# Binder substitutions against a PqqD family chaperone

The target is the lasso peptide biosynthesis PqqD family chaperone from Litorilinea aerophila.

Target sequence: MHLTDSTDSLSLASWVVATKDQIAAQFGDEVVVLGFQTGSYYGLGGVGVTIWNLLQEPRTVAEIRDRLCAEYDVAPEQCEQDLLSFLRQLAQKDLIQVLAQPPL

Starting binder: SSYLLLFYSKKKNEVYLMRVKPKNVDAEELARKLKQIEDDDEREKLFKEYAKKYGLKVVVVEVENPEKVKPLEPVEISKGESEIEFPEFKKKLQ

Modelled complex:
């Protein structure tokens, strides 16, 4: 839904989590996510799969960045830019919820 | 580039998924054949036989909340899969 405009509020302090009304299936090294409501699907690969797996529980964007920087050889500033861009795309497709605080 | 073919089994409350590449024979024809079959066991058999013939993986996902699966038809095919890409990062110590 467009009622929660996550691109305006998304920051390192934001809490993010995958929405629950989806089917996600692993095909080898890729993940396919299918929305229950629309039947639309999206493919995720590489580091995107790592991020998607972290999103199965509520986490701050900063925590996700820290985990990526621990696993991958990437500058924190580049990781932050790429991560925020990716999360904005997921939010625009209603694949994640973006909250300023942990879900109640 | 690729199709996602899915089959929802109401009997088992499961979704069966298969990626079909464009060079494979006639994914749309398979979808039409599967739609003509009303029995979930017969659909599953044909779905798996096709996957075996072409060396394709079948992924099975149990549906936790079937009341929320309103838009799923028994058989669906989606063309032109949308990728959400993330840049490649090298793993540390490689």
């Amino acid at each position: 839904m467009h009622l929660t405009d996550s691109t305006d509020s998304l920051s390192l302090a934001s809490w993010v989590v995958a929405t629950k009304d989806q089917i996600a299936a692993q095909f080898g090294d890729e993940v396919v996510v299918l929305g229950f409501q629309t039947g639309s699907y999206y493919g995720l690969g590489g580091v995107g799969v790592t991020i998607w797996n972290l999103l199965q529980e509520p986490r701050t964007v900063a925590e996700i960045r820290d985990r990526l920087c621990a696993e991958y050889d990437v500058a924190p500033e580049q990781c932050e830019q790429d991560l925020l861009s990716f999360l904005r795309q997921l939010a625009q497709k209603d694949l994640i919820q973006v909250l300023a605080q942990p879900p109640l | 580039s690729s199709y996602l073919l899915l089959f929802y089994s109401k009997k088992k409350n499961e979704v069966y998924l298969m990626r079909v590449k464009p060079k494979n024979v006639d994914a749309e024809e398979l979808a039409r054949k599967l739609k003509q079959i009303e029995d979930d066991d017969e659909r599953e058999k044909l779905f798996k036989e096709y996957a075996k013939k072409y060396g394709l993986k079948v992924v099975v996902v149990e549906v936790e909340n079937p009341e929320k699966v309103k838009p799923l038809e028994p058989v669906e095919i989606s063309k032109g899969e949308s990728e959400i890409e993330f840049p490649e990062f090298k793993k540390k110590l490689q």

All structures and effects on binding described here come from computational prediction, not from measurement.

## The binder's sheet and C-terminal loop

The first variant changes L to A at position 17, in strand 2, and K to D at position 68, in helix 3. Predicted affinity falls sharply, and the starting design remains the incumbent. Binder L17 rests on target F27, while K68 only grazes target D21, F36 and Q37. The variant cannot be placed reliably on the target, so its contacts are unknown. Alanine may leave F27 poorly covered, or aspartate may repel D21.

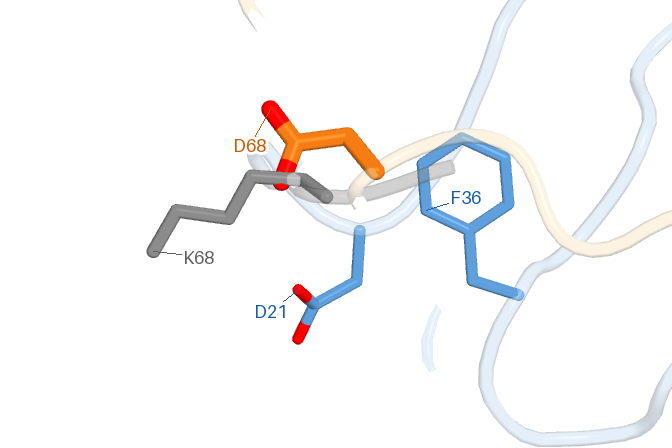
K to D at position 68 near target D21 and F36, with the old side chain gray, the new one orange and target residues blue. The close-ups each come from a single predicted structure, whose polar contacts are dashed; the discussion ignores those that don't recur across predictions.

The next variant takes P to N at position 71, in helix 3, and E to L at position 76, in strand 4. The pair is predicted to be neutral and is not kept. Position 71 has no lasting contact with either side chain, and L76 merely brushes target L34. Both positions appear peripheral in this pose.

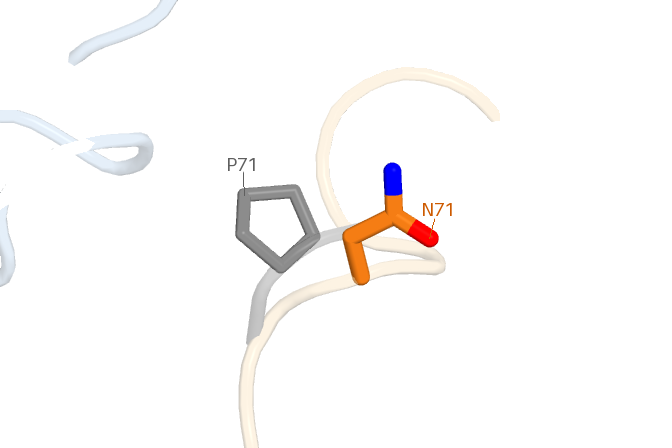
P to N at position 71, with the old binder overlaid on the new pose and no target residue near enough to draw.

With M to V at position 18, in strand 2, and K to E at position 91, in the C-terminal loop, computed binding holds steady and the incumbent stays. Both residues at 18 make only glancing contact with target F27. Binder E91 replaces a salt bridge to target E71 with a pairing of like charges, but still lies against target Y72. The salt bridge therefore seems to contribute little.

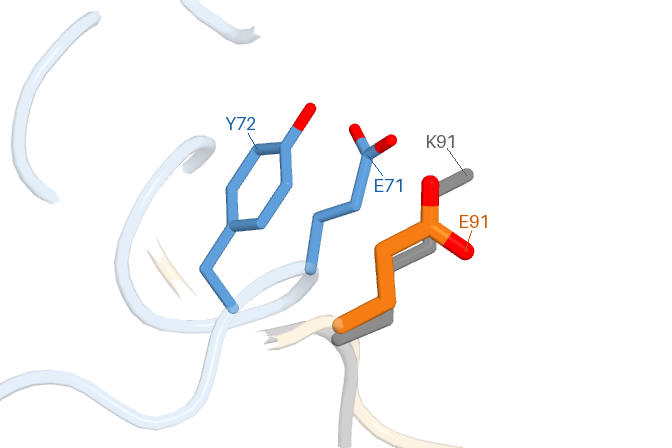
K to E at position 91 beside target E71 and Y72.

Changing V to S at position 59, in strand 3, and P to E at position 87, in the loop, is predicted to weaken binding. The variant is dropped. Binder V59 covers target A25 and F27, which the smaller, polar serine hardly reaches. Binder E87 keeps proline's contact with target D82 but sets one acid beside another. Lost nonpolar packing, repulsion or a more flexible loop could each be responsible.

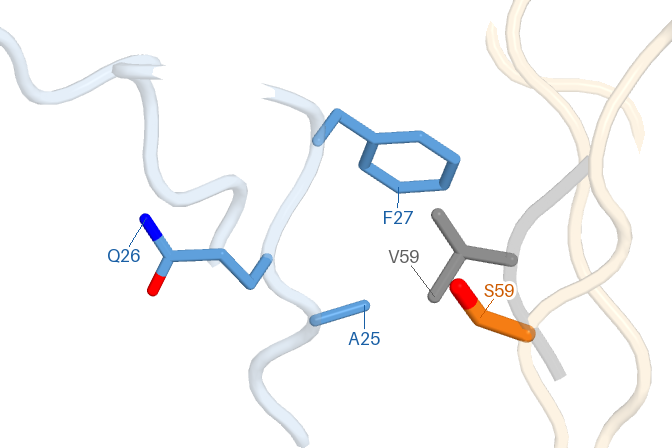
V to S at position 59 beside target A25, Q26 and F27.

## The paired strand and its neighbors

Substituting S to E at position 82, in strand 5, and F to Y at position 89, in the loop, is predicted to strengthen binding, and this variant becomes the incumbent. Binder E82 retains serine's packing on target Y42 and backbone hydrogen bonding to G43, and adds a backbone bond to Y41 and a salt bridge to K93. Binder Y89 occupies the same pocket as phenylalanine, lined by target V47, Y72, V74 and C79, and now hydrogen-bonds to target D82. Both substitutions add polar contacts without giving up the main packing, so their shares of the gain cannot be separated.

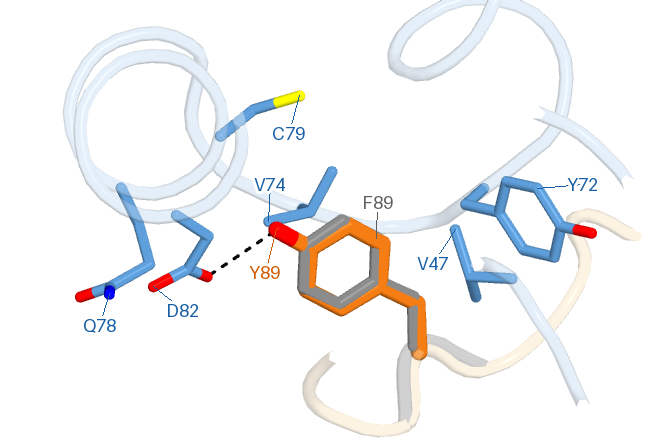
F to Y at position 89 among target V47, Y72, V74, Q78, C79 and D82.

The calculation is indifferent to S to L at position 78, in strand 4, combined with E to V at position 81, in the following loop. Neither is adopted. Binder L78 contacts target Y41 as serine does, and V81 stays against Y41 and Y42 while removing a negative charge near target E30. Binder L4 and L6 lose contact with Y41, however, which may offset any benefit.

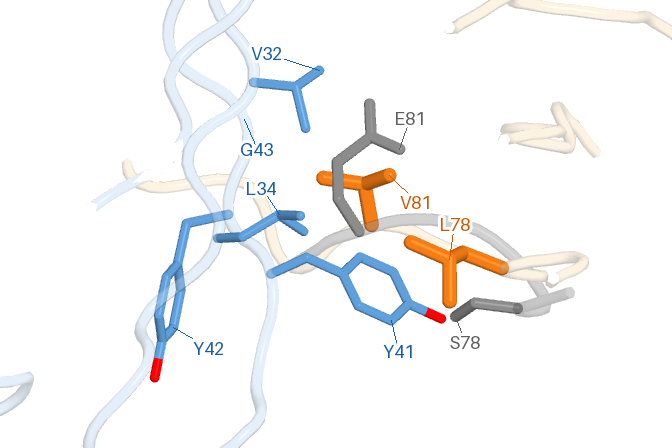
S to L at position 78 and E to V at position 81 near target V32, L34, Y41, Y42 and G43.

After K to H at position 68 and E to Q at position 88, in the loop, predicted affinity is essentially unchanged, as is the incumbent. Histidine hydrogen-bonds to target D21 and packs against D21 and F36, where lysine makes only a marginal contact. Position 88 stays unengaged. The added contacts bring no evident gain.

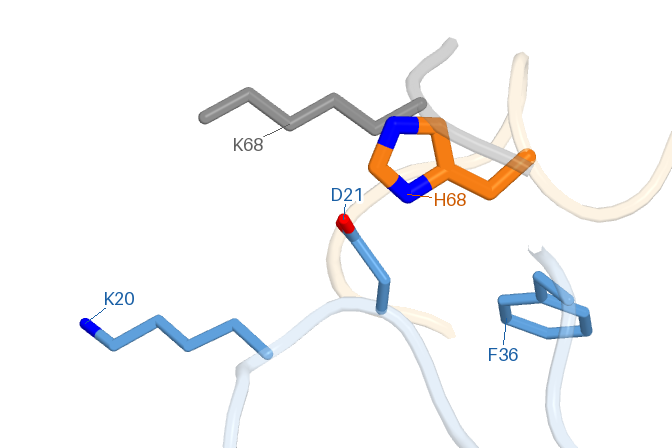
K to H at position 68 near target K20, D21 and F36, with the old binder overlaid on the new pose.

Two loop substitutions, F to Y at position 86 and K to R at position 92, are together predicted to be neutral and are set aside. Binder Y86 fits the same helical groove as phenylalanine, formed by target V47, I51, D82, L83 and F86. Binder R92 preserves lysine's bonds to the backbone of target C69 and E71, adding one to the Y72 backbone and a salt bridge to D73. Both sites seem to accept close chemical relatives.

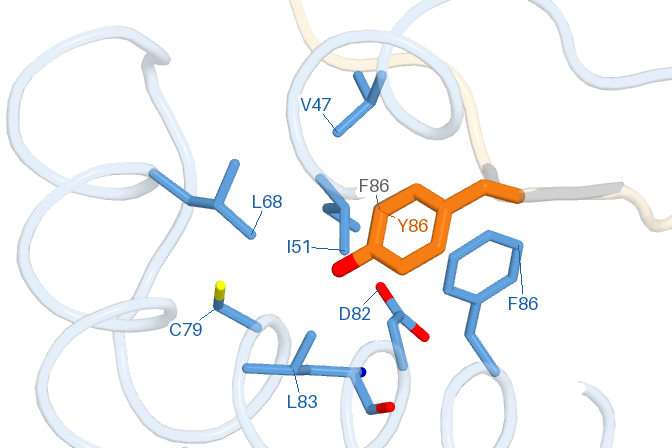
F to Y at binder position 86 among target V47, I51, L68, C79, D82, L83 and F86.

The variant with R to Y at position 19, in strand 2, and E to D at position 82 is strongly disfavored by the calculation and is discarded. In the incumbent, binder R19 lies on target F27 and pairs with E30, while binder E82 pairs with target K93. No dependable arrangement emerges for the variant. Tyrosine cannot supply arginine's charge, and aspartate is shorter than glutamate and less suited to a strand, so either could disturb docking.

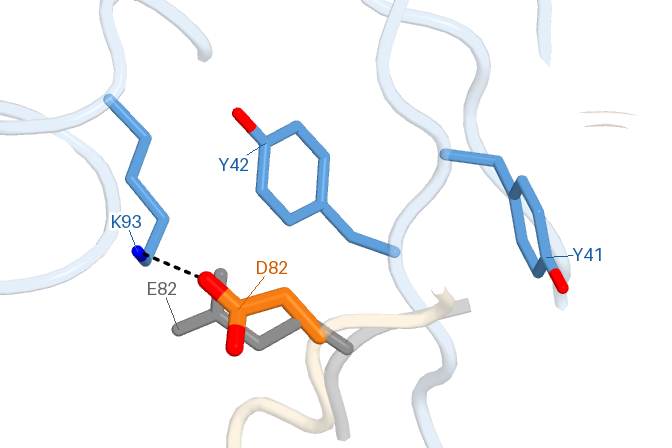
E to D at position 82 near target Y41, Y42 and K93.

E to V at position 82, with E to S at position 88, leaves computed binding about level, and the incumbent keeps E82. Valine loses the salt bridge to target K93 but maintains the backbone bonds to Y41 and G43 and the packing on Y42. Position 88 again has no steady partner. Strand pairing thus appears more important at 82 than charge.

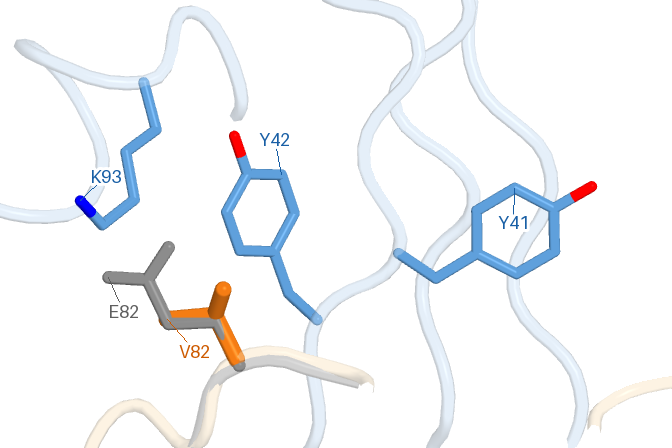
E to V at position 82 near target Y41, Y42 and K93.

## Nonpolar surfaces of the target's sheet and helices

Computed binding goes down with V to F at position 61, in strand 3, and V to L at position 69, in helix 3, so both valines stay. Binder F61 adds target A24 to the existing contacts with I23 and A25, and L69 still meets target F36. Elsewhere, binder L6 and E76 lose their contacts with target Y41. The larger side chains may shift a surface that already fits closely.

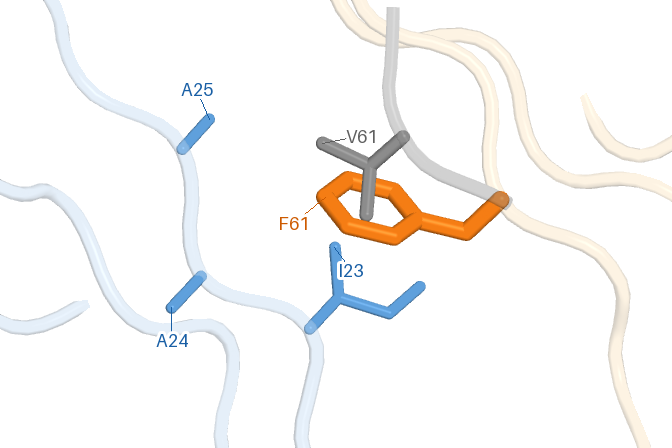
V to F at position 61 against target I23, A24 and A25.

The combination of E to R at position 81 and Y to R at position 89 is predicted to be deleterious and is not retained. Both arginines form salt bridges, R81 with target E30 and R89 with target D82. However, R81 leaves target Y42, and R89 loses C79 while staying against V47, Y72 and V74. A plausible cost is the replacement of an aromatic ring by a charged group in a largely nonpolar pocket.

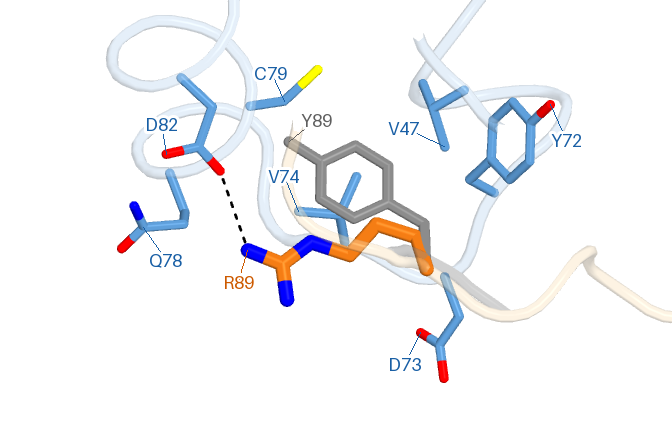
Y to R at position 89 among target V47, Y72, D73, V74, Q78, C79 and D82.

Predicted affinity also falls with L to F at position 4, in strand 1, and I to D at position 84, in strand 5. The incumbent stands. Binder F4 contacts target V32 instead of Y41. Binder I84 nestles among target Y42, L44, F86, Q89, L90 and K93 and bonds to the G43 backbone, whereas aspartate makes only a salt bridge to K93. Binder E82 also loses its backbone bond to Y41. Emptying this pocket and loosening the strand pairing is the likelier explanation, although F4 may contribute.

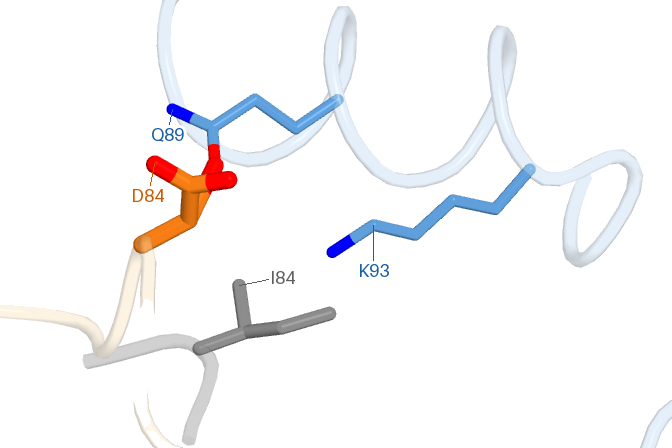
I to D at position 84 near target Q89 and K93, with the old binder overlaid on the new pose.

E to T at position 76 and Y to F at position 89 produce no appreciable change in computed binding and are not carried forward. Threonine gives up a hydrogen bond to target Y41. Phenylalanine fills the pocket as before, without the hydrogen bond to target D82. This suggests that the ring at 89 matters more than its hydroxyl.

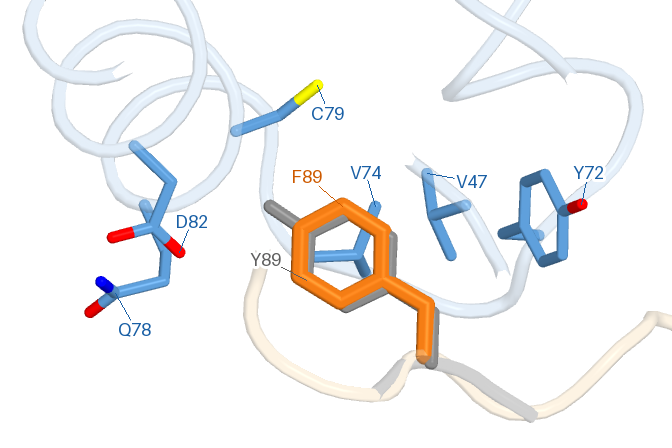
Y to F at position 89 among target V47, Y72, V74, Q78, C79 and D82.

A variant with Y to W at position 89 and K to V at position 91 matches the incumbent in predicted affinity and does not replace it. Tryptophan keeps the pocket contacts and the hydrogen bond to target D82, and reaches target L68 as well. Binder V91 stays on target Y72 without the salt bridge to E71. The pocket appears to have room for a larger ring, and the charge at 91 again looks dispensable.

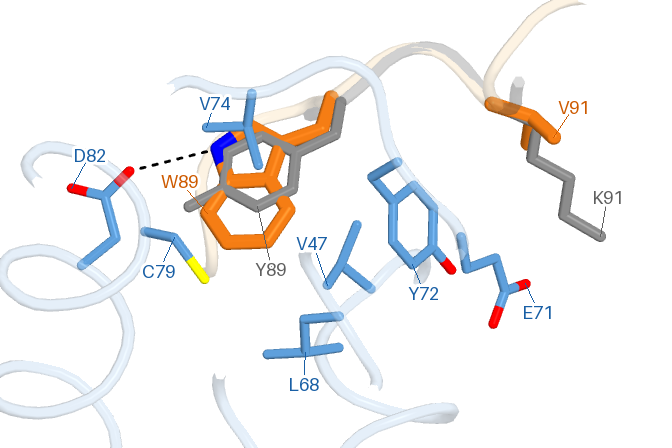
Y to W at position 89 and K to V at position 91 near target V47, L68, E71, Y72, V74, C79 and D82.

V to I at position 59, together with P to F at position 87, is disfavored by the calculation and is dropped. Isoleucine preserves the packing on target A25 and F27. Binder F87 extends beyond target D82 to V47, I51 and F86 and bonds to the V47 backbone, while binder contacts with target Y41 and A25 are lost elsewhere. Both variants lacking P87 have weaker predicted binding, consistent with proline shaping the loop, but both also alter position 59.

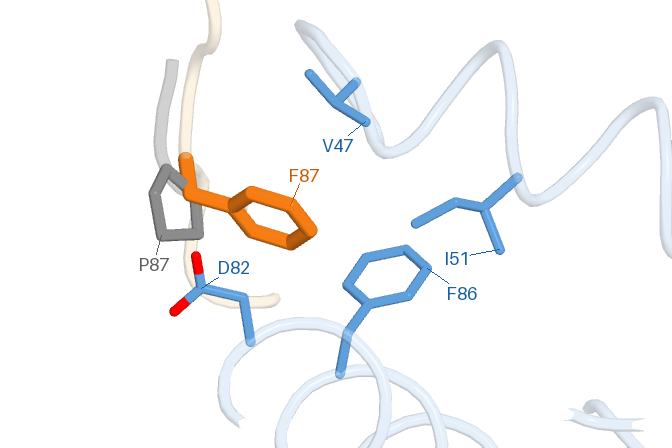
P to F at position 87 beside target V47, I51, D82 and F86.

L to I at position 17 and Y to N at position 89 are jointly predicted to weaken binding, and neither is kept. Binder I17 holds target F27 but loses A25. Asparagine leaves the pocket altogether. Binder K90 moves against target V47, Y72 and V74, losing its backbone bond to D73, and K91 loses E71 and Y72. This rearrangement suggests that an aromatic residue at 89 anchors the end of the loop.

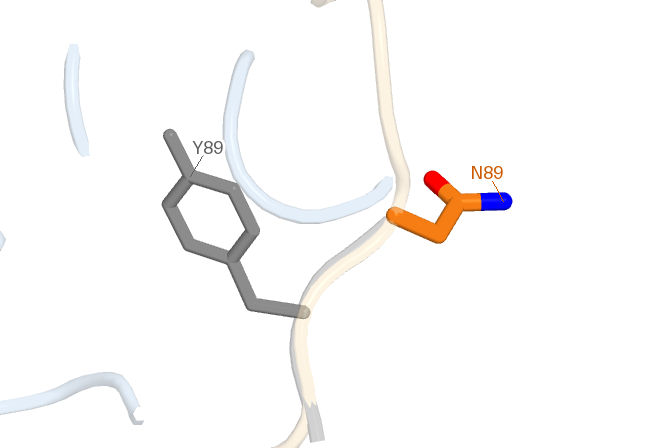
Y to N at position 89, with the old binder overlaid on the new pose and no target residue near enough to draw.

## The margins of the target's sheet

With K to L at position 68 and E to R at position 83, in strand 5, predicted affinity rises, and the variant becomes the incumbent. Binder L68 packs against target D21 and I23, where lysine only skims D21. Binder R83 keeps the contact with target G43 and gains a salt bridge to E30, an acid that lies near binder E83 in several models. Added packing and better charge complementarity are both plausible causes.

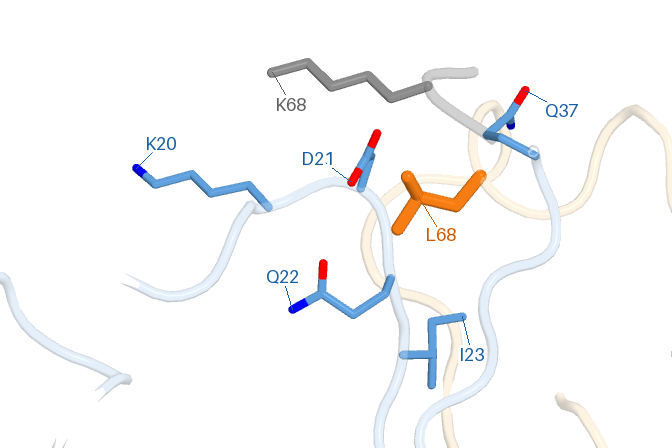
K to L at position 68 near target K20, D21, Q22, I23 and Q37, with the old binder overlaid on the new pose.

S to G at position 2, near the N terminus, and S to I at position 78 are predicted to be beneficial, and both are adopted. Position 2, unengaged in the incumbent, now hydrogen-bonds to target Y41 through its backbone. Binder I78 extends serine's contact with Y41 to target L34 and S40. Binder L4 and R19 gain target V32, although contacts of L6, V63 and V69 are lost. The earlier variant with L78 reaches only Y41 and is computed to be neutral, so isoleucine's branched shape may fit better, or the flexible glycine may supply the gain.

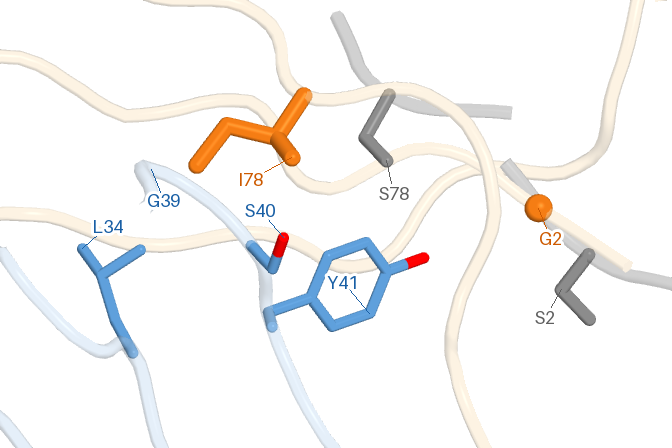
S to I at position 78 and S to G at position 2 near target L34, G39, S40 and Y41.

## The whole interface

This last variant is the best overall, with a confidently modelled interface and predicted binding far stronger than that of the starting design. It carries G2, L68, I78, E82, R83 and Y89.

Final binder: SGYLLLFYSKKKNEVYLMRVKPKNVDAEELARKLKQIEDDDEREKLFKEYAKKYGLKVVVVEVENPELVKPLEPVEIIKGEERIEFPEYKKKLQ

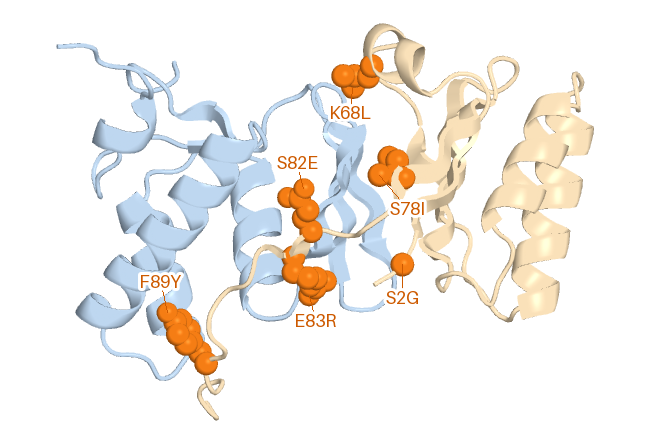
The final complex, with the target pale blue, the binder pale orange and side chains that differ from the start as orange spheres.

The predictions favor a binder whose strand at positions 82 to 84 pairs with the backbone of target Y41 and G43, followed by a loop that inserts rings between the target's helices. They favor a nonpolar side chain such as isoleucine at binder position 84, F or Y at 86, and F, Y or W at 89. On the target's sheet, they favor keeping binder L17, V59 and V61, with leucine at 68 and isoleucine at 78, and arginines at 19 and 83 facing target E30. Binder positions 71, 76, 88 and 91 appear tolerant.

Variants that put charged or small polar residues at 84 or 89, enlarge 61 and 69, or replace V59 and P87 are computationally disfavored. The steepest predicted losses accompany A17 with D68, and Y19 with D82, in the binder. Because the substitutions come in pairs, each single-position preference is an inference, but the calculations consistently disfavor trading a nonpolar anchor for a salt bridge.